Biochemist: What are the target and the starting design?

Structural biologist: The target is a DinB-like domain-containing protein from Rhodothermus, and the binder is a 63-residue minibinder.

Target: MAGKPRDEAELRAALIDQLAYLLREIEALQQVIDLVPEPLQTARPLPEEPSLRETYGMLAAADERVFLPTIRALVAGQTEALALPDDRALQEAEDWNAQPLSAILERLQQARRELVALLRQASPEVWERTVRCGEEAWDLYRYAYFIIQHDTELLRALAYRLHAAHLPGRPRPVV

Starting design: SSVIRKFQRLLDLTKILLFIVFSAAESGPSEEEVSKLTKKVVNIIKSFLKELLEEAEEELEEN

A model of the two together, with the target as the first chain:
Amino acid sequence: MAGKPRDEAELRAALIDQLAYLLREIEALQQVIDLVPEPLQTARPLPEEPSLRETYGMLAAADERVFLPTIRALVAGQTEALALPDDRALQEAEDWNAQPLSAILERLQQARRELVALLRQASPEVWERTVRCGEEAWDLYRYAYFIIQHDTELLRALAYRLHAAHLPGRPRPVV
Amino acid sequence: SSVIRKFQRLLDLTKILLFIVFSAAESGPSEEEVSKLTKKVVNIIKSFLKELLEEAEEELEEN
Repeated sequence: MAGKPRDEAELRAALIDQLAYLLREIEALQQVIDLVPEPLQTARPLPEEPSLRETYGMLAAADERVFLPTIRALVAGQTEALALPDDRALQEAEDWNAQPLSAILERLQQARRELVALLRQASPEVWERTVRCGEEAWDLYRYAYFIIQHDTELLRALAYRLHAAHLPGRPRPVV
Repeated sequence: SSVIRKFQRLLDLTKILLFIVFSAAESGPSEEEVSKLTKKVVNIIKSFLKELLEEAEEELEEN
């Protein structure tokens, strides 16, 4: 049985580390946002596709409105189900394009720091507790992995849209 | 693995950062501001790559 409790602790640490990695990415983006003209931040490549501000706003809203309340309730022993985000509703929750990108990033940073702190404090029993998620039963390992996938999917889609819509048919600069 | 997922995220972040540089070069600030922005972006990417490559080497040495 050597390694089993340690392997679980290592898995929790790896999931938490991956969630916290977004903070490193946000810090990098913050170094350059002063040089980004506002129209580039608010342009929607297609009418129903989120802008740069809206994408980071959706990430902030997912943490603030869905993931944090769910994990707080789970840690407190008070949750009946794990909530999943509705990305259309998150995009429409606020007028993200009317908010400075710096403010949106600070909200996301604060929410993600709290999320990471809750996960670090949660006992192994909380991590292993099975809770209803739609018609499935999930534990916190599965939920943390979902959050990582949700972050990645939104950012990957943004990266693709920015290049596909902004510079159609143009070669990319060599850097 | 955790390192692989971090490299995947760096690819997407790099695309976002390059969009900012390319768009500025096409439509916005002075050549001096674009050069300053480009230098910042290059240094950011180098910092991420250095950290990830060191992490990857540590995983290989442990296995």

Every structure and binding effect here is a computational prediction rather than a measurement.

Biochemist: How does the binder sit?

Structural biologist: Two helices lie against a mostly helical surface. From helix 1, Lys6 and Arg9 form salt bridges with target Asp17 and Glu25, while Ile16, Phe19 and Ile20 meet hydrophobic patches around target Leu162, Leu40 and Val36. Helix 2 runs along target residues Tyr21 to Leu35. This design is our first reference.

Biochemist: After I16S, I20V, F48Y and E51Y, how well does it bind?

Structural biologist: Probably far less well. Binder Ile16 normally rests on target Leu158, Ala159 and Leu162, and a small polar serine plausibly suits them poorly. The mutant has no reliable pose, so its contacts cannot be read.

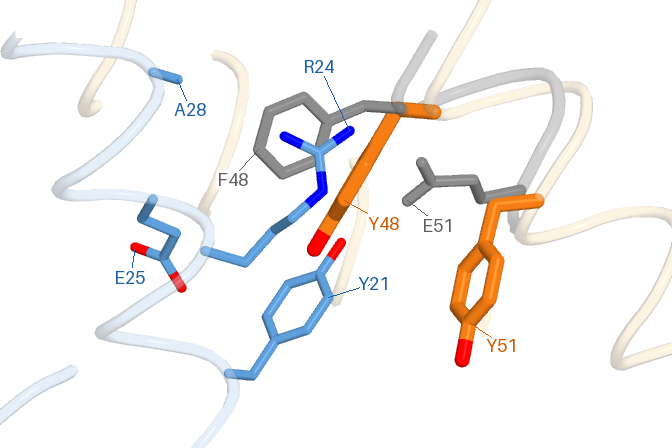
F48Y and E51Y, laid onto the earlier pose near target Tyr21, Arg24 and Glu25, with old side chains gray, new ones orange and target residues blue. Dashes in these pictures mark polar contacts in a single prediction; the description keeps to bonds found in a majority of the models.

Biochemist: Do R5M, R9K, E26Y and I44Y improve, impair or maintain binding?

Structural biologist: They likely impair it greatly. Binder Lys9 turns to target Gln18 and Tyr21, giving up arginine's salt bridge to Glu25 and hydrogen bond to Thr152. Lysine keeps the charge but may lack the branched tip needed to serve both.

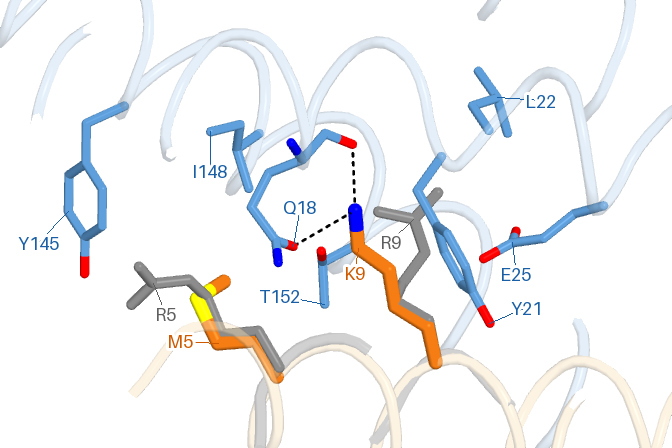
R9K and R5M beside target Gln18, Tyr21, Glu25 and Thr152.

Biochemist: Is a mutant with K15A, F22Q and I44R worse than the reference?

Structural biologist: Yes, it is predicted to bind worse. Binder Ala15 no longer packs against target Ala159. On helix 2, Arg44 loses isoleucine's contact with target Gln31 and brings positive charge near target Arg24, which may repel it.

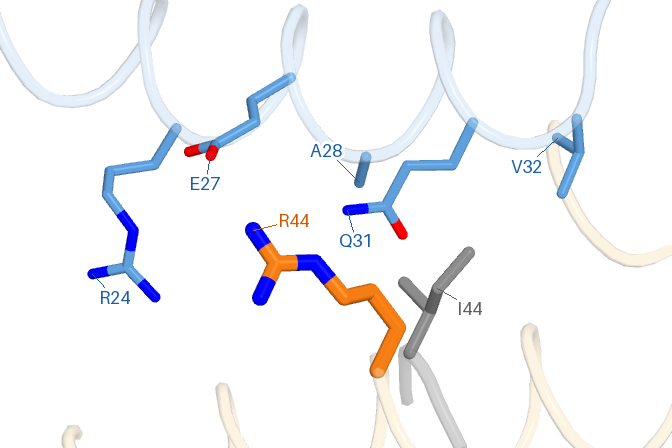
I44R near target Arg24, Ala28 and Gln31.

Biochemist: How does it fare with R5D, K6Y, L37Y and F48M?

Structural biologist: Probably much worse. Binder Tyr6 cannot keep the salt bridge to target Asp17. Asp5 only grazes target Gln18, Tyr37 loses target Val32, and Met48 loses target Glu25 and Ala28. The blame could be shared.

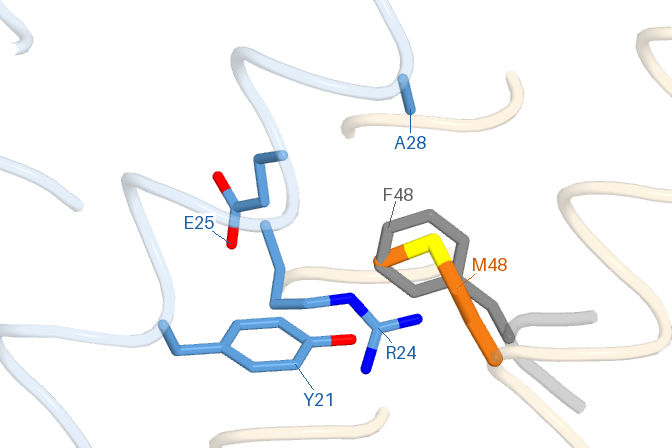
F48M beside target Tyr21, Arg24, Glu25 and Ala28.

Biochemist: What would you estimate for K6E, D12P, F22N and E51Q?

Structural biologist: They likely impair binding. The salt bridges from binder positions 6 and 51 to target Asp17 and Arg24 both go, though Gln51 hydrogen-bonds to the latter. Pro12 loses target Ala159 and may strain helix 1.

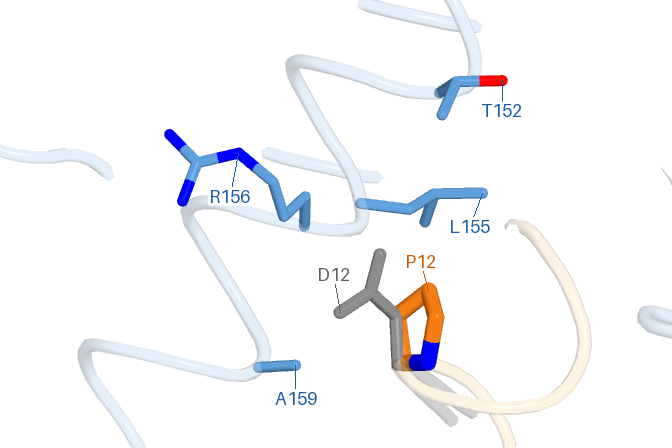
D12P near target Arg156 and Ala159.

Biochemist: Is binding worse after S2N, D12Y and K15L?

Structural biologist: No, it is predicted to be better, and this becomes the reference. Where serine hardly reached, binder Asn2 hydrogen-bonds to target Asp17 and the Ala14 backbone. Tyr12 spreads onto target Thr152 and Leu155, and Leu15 adds packing against target Tyr160 and His163. Fuller coverage may help, but no change is isolated.

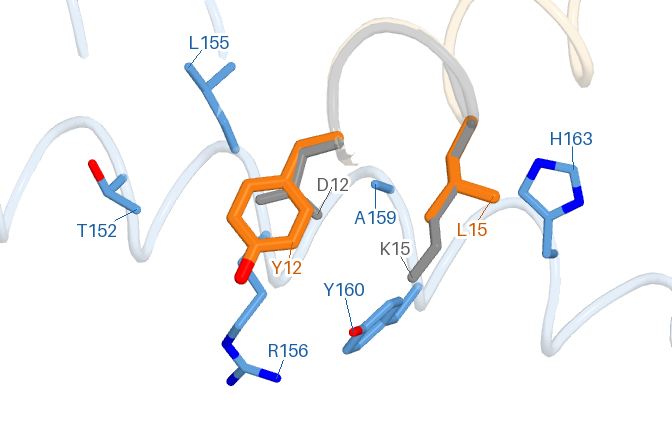
D12Y and K15L along target Thr152, Leu155, Ala159, Tyr160 and His163.

Biochemist: How well does it bind with I20V, S23E, I44L and F48K?

Structural biologist: Probably far less well. Binder Phe48 covers target Tyr21, Arg24, Glu25 and Ala28. Lysine abandons that packing and puts like charge beside Arg24, a plausible double cost. Binder Leu44 also loses target Ala28.

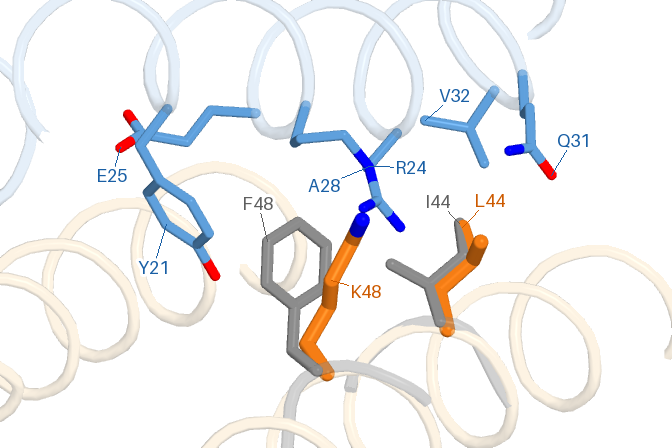
F48K and I44L facing target Tyr21, Arg24, Ala28 and Gln31.

Biochemist: Which way do N2Q, K40N, V41Y and L52I move binding?

Structural biologist: They likely impair it. Binder Gln2 keeps the hydrogen bond to target Asp17 but loses the one to Ala14. Binder Asn40 seems too short to replace lysine's packing against target Val32 and its bond to the Gln31 backbone.

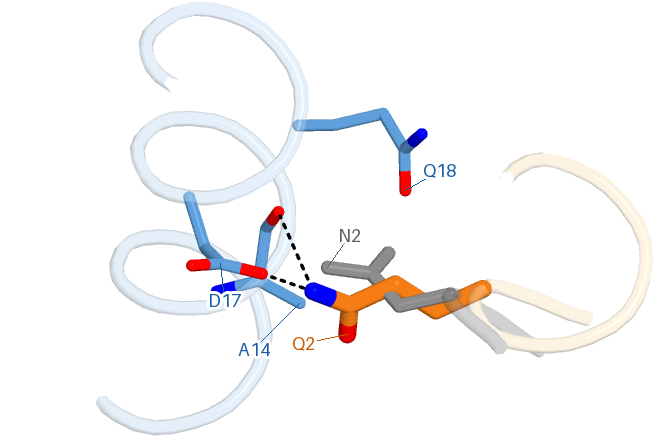
N2Q beside target Ala14 and Asp17.

Biochemist: Do K6V, L15F and E51D make a worse binder?

Structural biologist: Yes, in the prediction. Binder Asp51 preserves the salt bridge to target Arg24, but Val6 loses the one to target Asp17, and Asn2's hydrogen bonds disappear too. Binder Phe15, although larger, loses target Tyr160.

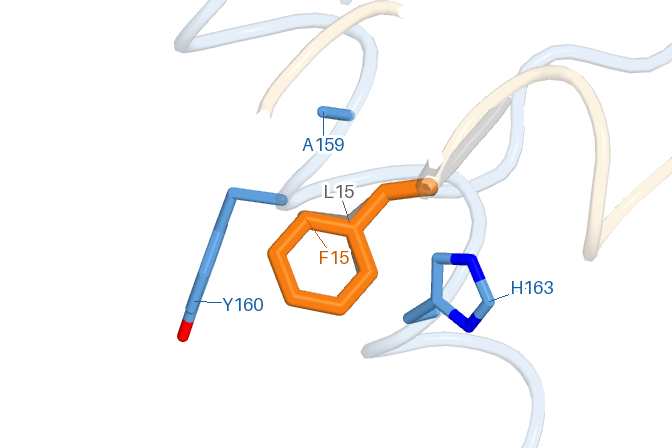
L15F near target Ala159, Tyr160 and His163.

Biochemist: How does it bind after N2M, K6F, Q8I and Y12W?

Structural biologist: Probably less well. Binder Met2 and Phe6 offer only packing where hydrogen bonds and a salt bridge engaged target Asp17, whose charge may need a partner. Binder Trp12 also loses target Thr152.

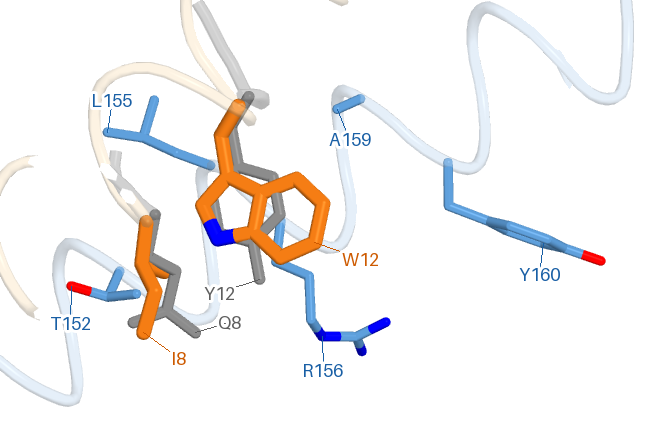
Y12W and Q8I near target Thr152, Leu155 and Arg156.

Biochemist: Your estimate for F19S, I20L, E33I and F48M?

Structural biologist: They likely improve binding, giving a new reference. Binder Leu20 reaches target Leu52 as well as Val36, while Ala24 and Pro29 meet target Pro37. Ser19 loses target Leu40 and His166, so the smaller side chain may let the binder settle differently. Met48 covers target Arg24, Glu25 and Ala28, but it also appeared in a much poorer mutant, so context seems to matter.

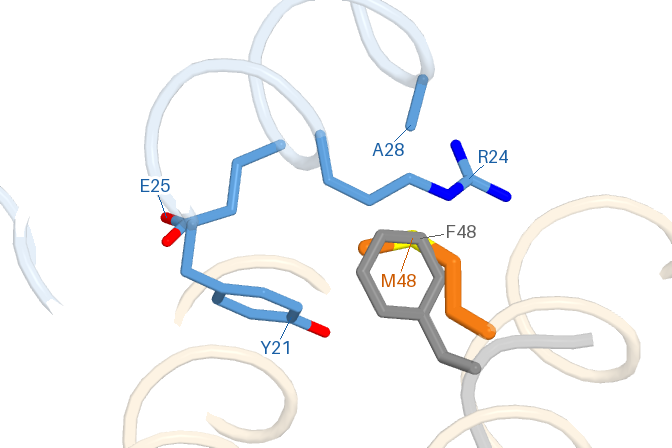
F48M against target Arg24, Glu25 and Ala28.

Biochemist: Is the binder worse with N2V, E26V and K40V?

Structural biologist: No, predicted binding is about the same, so the reference stays. Both binder Val2 and Val40 give up hydrogen bonds but still pack, Val40 against target Val32 and Leu35. Nonpolar contact may suffice at these positions.

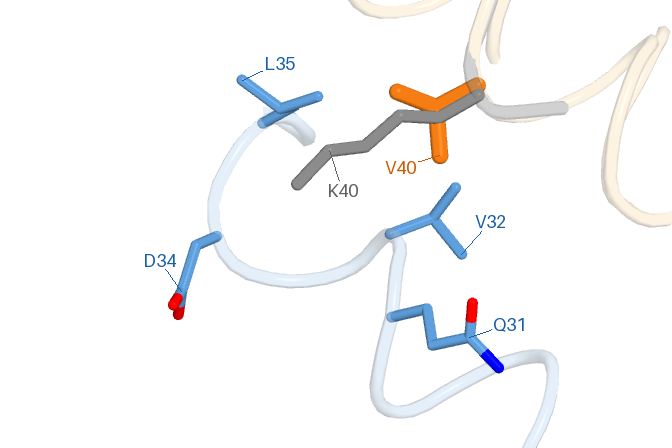
K40V beside target Gln31, Val32 and Leu35.

Biochemist: How well does it bind after K6R, L13V, L37T and K40N?

Structural biologist: Probably far less well. Despite its charge, binder Arg6 leaves target Asp17 for Gln18. Binder Thr37 trades target Val36 for Val32, and Asn40 loses Val32 and Leu35. Small polar residues may suit this greasy patch poorly.

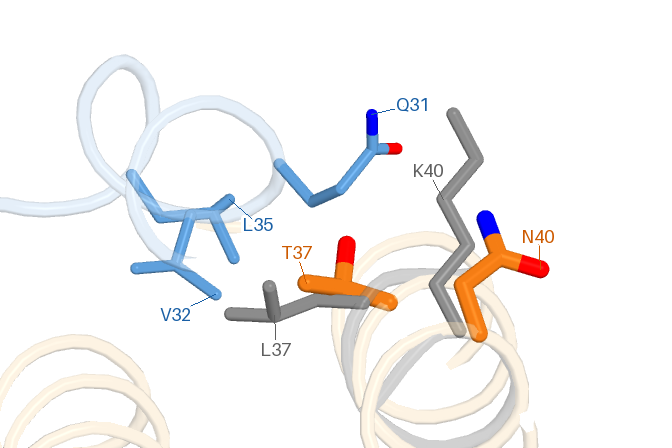
L37T and K40N near target Gln31, Val32 and Leu35, with the old binder laid onto the new pose.

Biochemist: What effect do K6Q, R9S, S23H and E26L have?

Structural biologist: They likely impair binding. Binder Gln6 and Ser9 still touch target Tyr21 but lose the salt bridges to Asp17 and Glu25, again suggesting that these acids want positive partners.

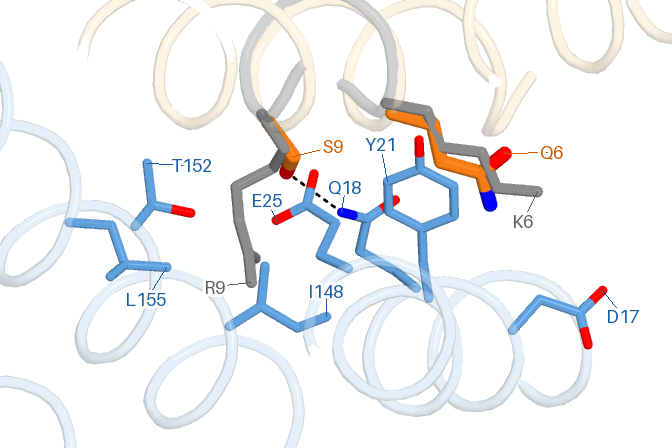
R9S and K6Q near target Asp17, Tyr21 and Glu25.

Biochemist: Is it worse after L15I, F22Y, S27E and L52V?

Structural biologist: No, it is expected to bind about the same. Binder Ile15 and Tyr22 keep their predecessors' contacts with target Ala159 and His166. Binder Glu27 gains target Leu40, while Val52 draws back from target Tyr21. The reference stands.

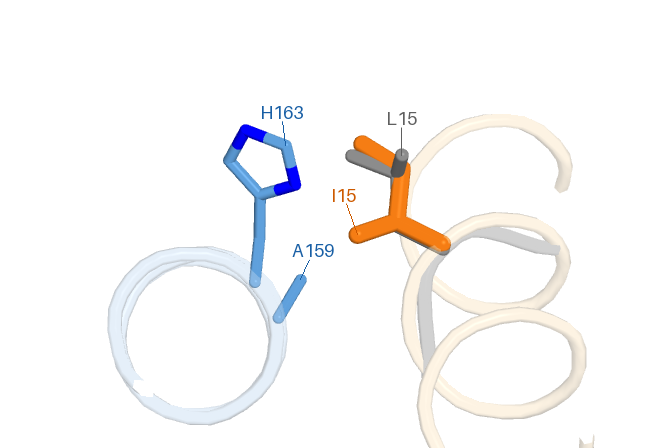
L15I beside target Ala159 and His163.

Biochemist: How does it do with N2Y, Y12D, L60I and E61A?

Structural biologist: Probably about as well, so nothing is carried forward. Binder Asp12 exchanges packing against target Thr152 and Ala159 for a salt bridge with Arg156, perhaps an even trade. Tyr2 keeps only target Ala14, and binder positions 60 and 61 make no lasting contact.

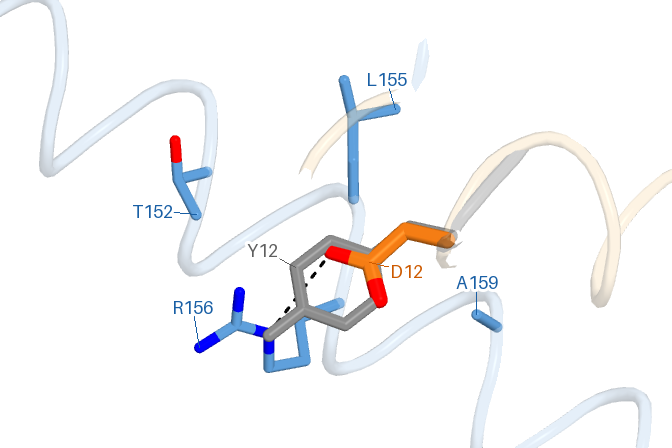
Y12D near target Thr152, Arg156 and Ala159.

Biochemist: What do you expect from L13Y, L17Q, F22W and L37I?

Structural biologist: They likely impair binding severely. Binder Tyr13 moves from target Glu25 to Ala28 and Leu29, Ile37 loses target Val36, and Gln17 puts a polar group near target Leu29 and Val32. Crowding or poor hydrophobic fit may be responsible, though the contacts don't explain so large a drop.

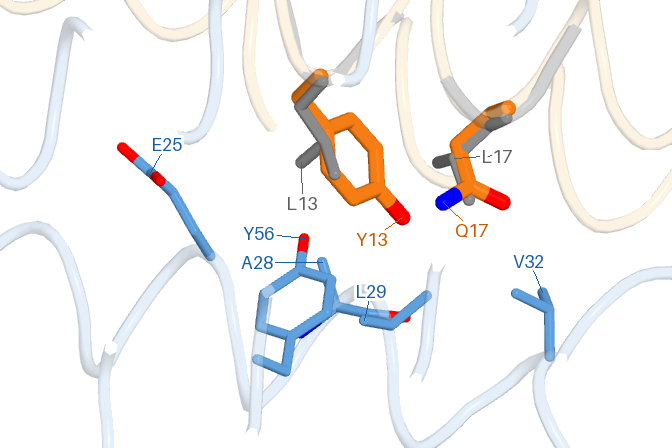
L13Y and L17Q near target Glu25, Ala28, Leu29 and Val32.

Biochemist: Is binding worse with Y12D, S23A and A25K?

Structural biologist: No, it is predicted to be about the same. Binder Asp12 again pairs with target Arg156, Ala23 packs against target His166 in place of serine's hydrogen bond, and Lys25 finds no stable partner. The reference is unchanged.

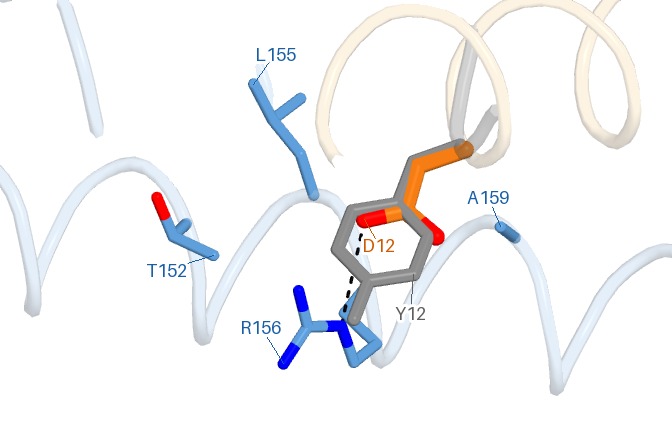
Y12D beside target Arg156 and Ala159.

Biochemist: Which design is best overall?

Structural biologist: The one combining S2N, D12Y and K15L with F19S, I20L, E33I and F48M. It is predicted to bind better than the start, with a confidently modelled interface.

Final design: SNVIRKFQRLLYLTLILLSLVFSAAESGPSEEIVSKLTKKVVNIIKSMLKELLEEAEEELEEN

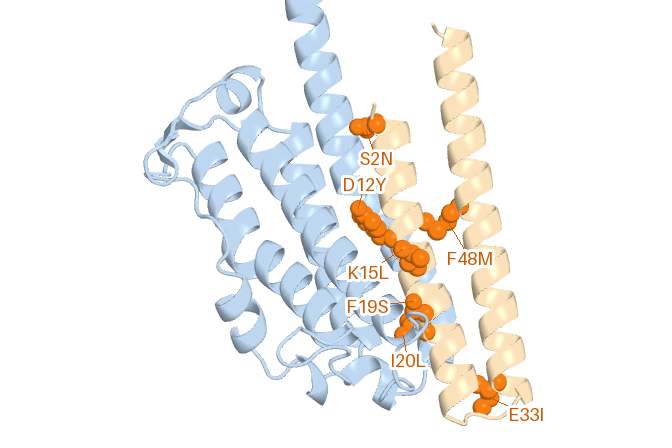
The final complex, with the target pale blue, the binder pale orange and side chains that differ from the start as orange spheres.

Biochemist: So what does this target want?

Structural biologist: The predictions favor binder Lys6 and Arg9 opposite target Asp17 and Glu25. Every mutant replacing either fares worse, even with the charge kept, although other changes always come along. They also favor hydrophobic Leu13, Ile16 and Leu20 on helix 1, and Leu37, Ile44 and Met48 on helix 2, with an acid at 51 facing target Arg24.

There is more latitude elsewhere. Binder position 12 takes tyrosine or aspartate, 15 leucine or isoleucine, 19 a small serine and 40 lysine or valine, while the hydrogen bonds from 2 and 23 look dispensable. The predictions argue against positive charge at 44 or 48 near target Arg24, small polar residues at 16, 37 or 40, and proline within helix 1.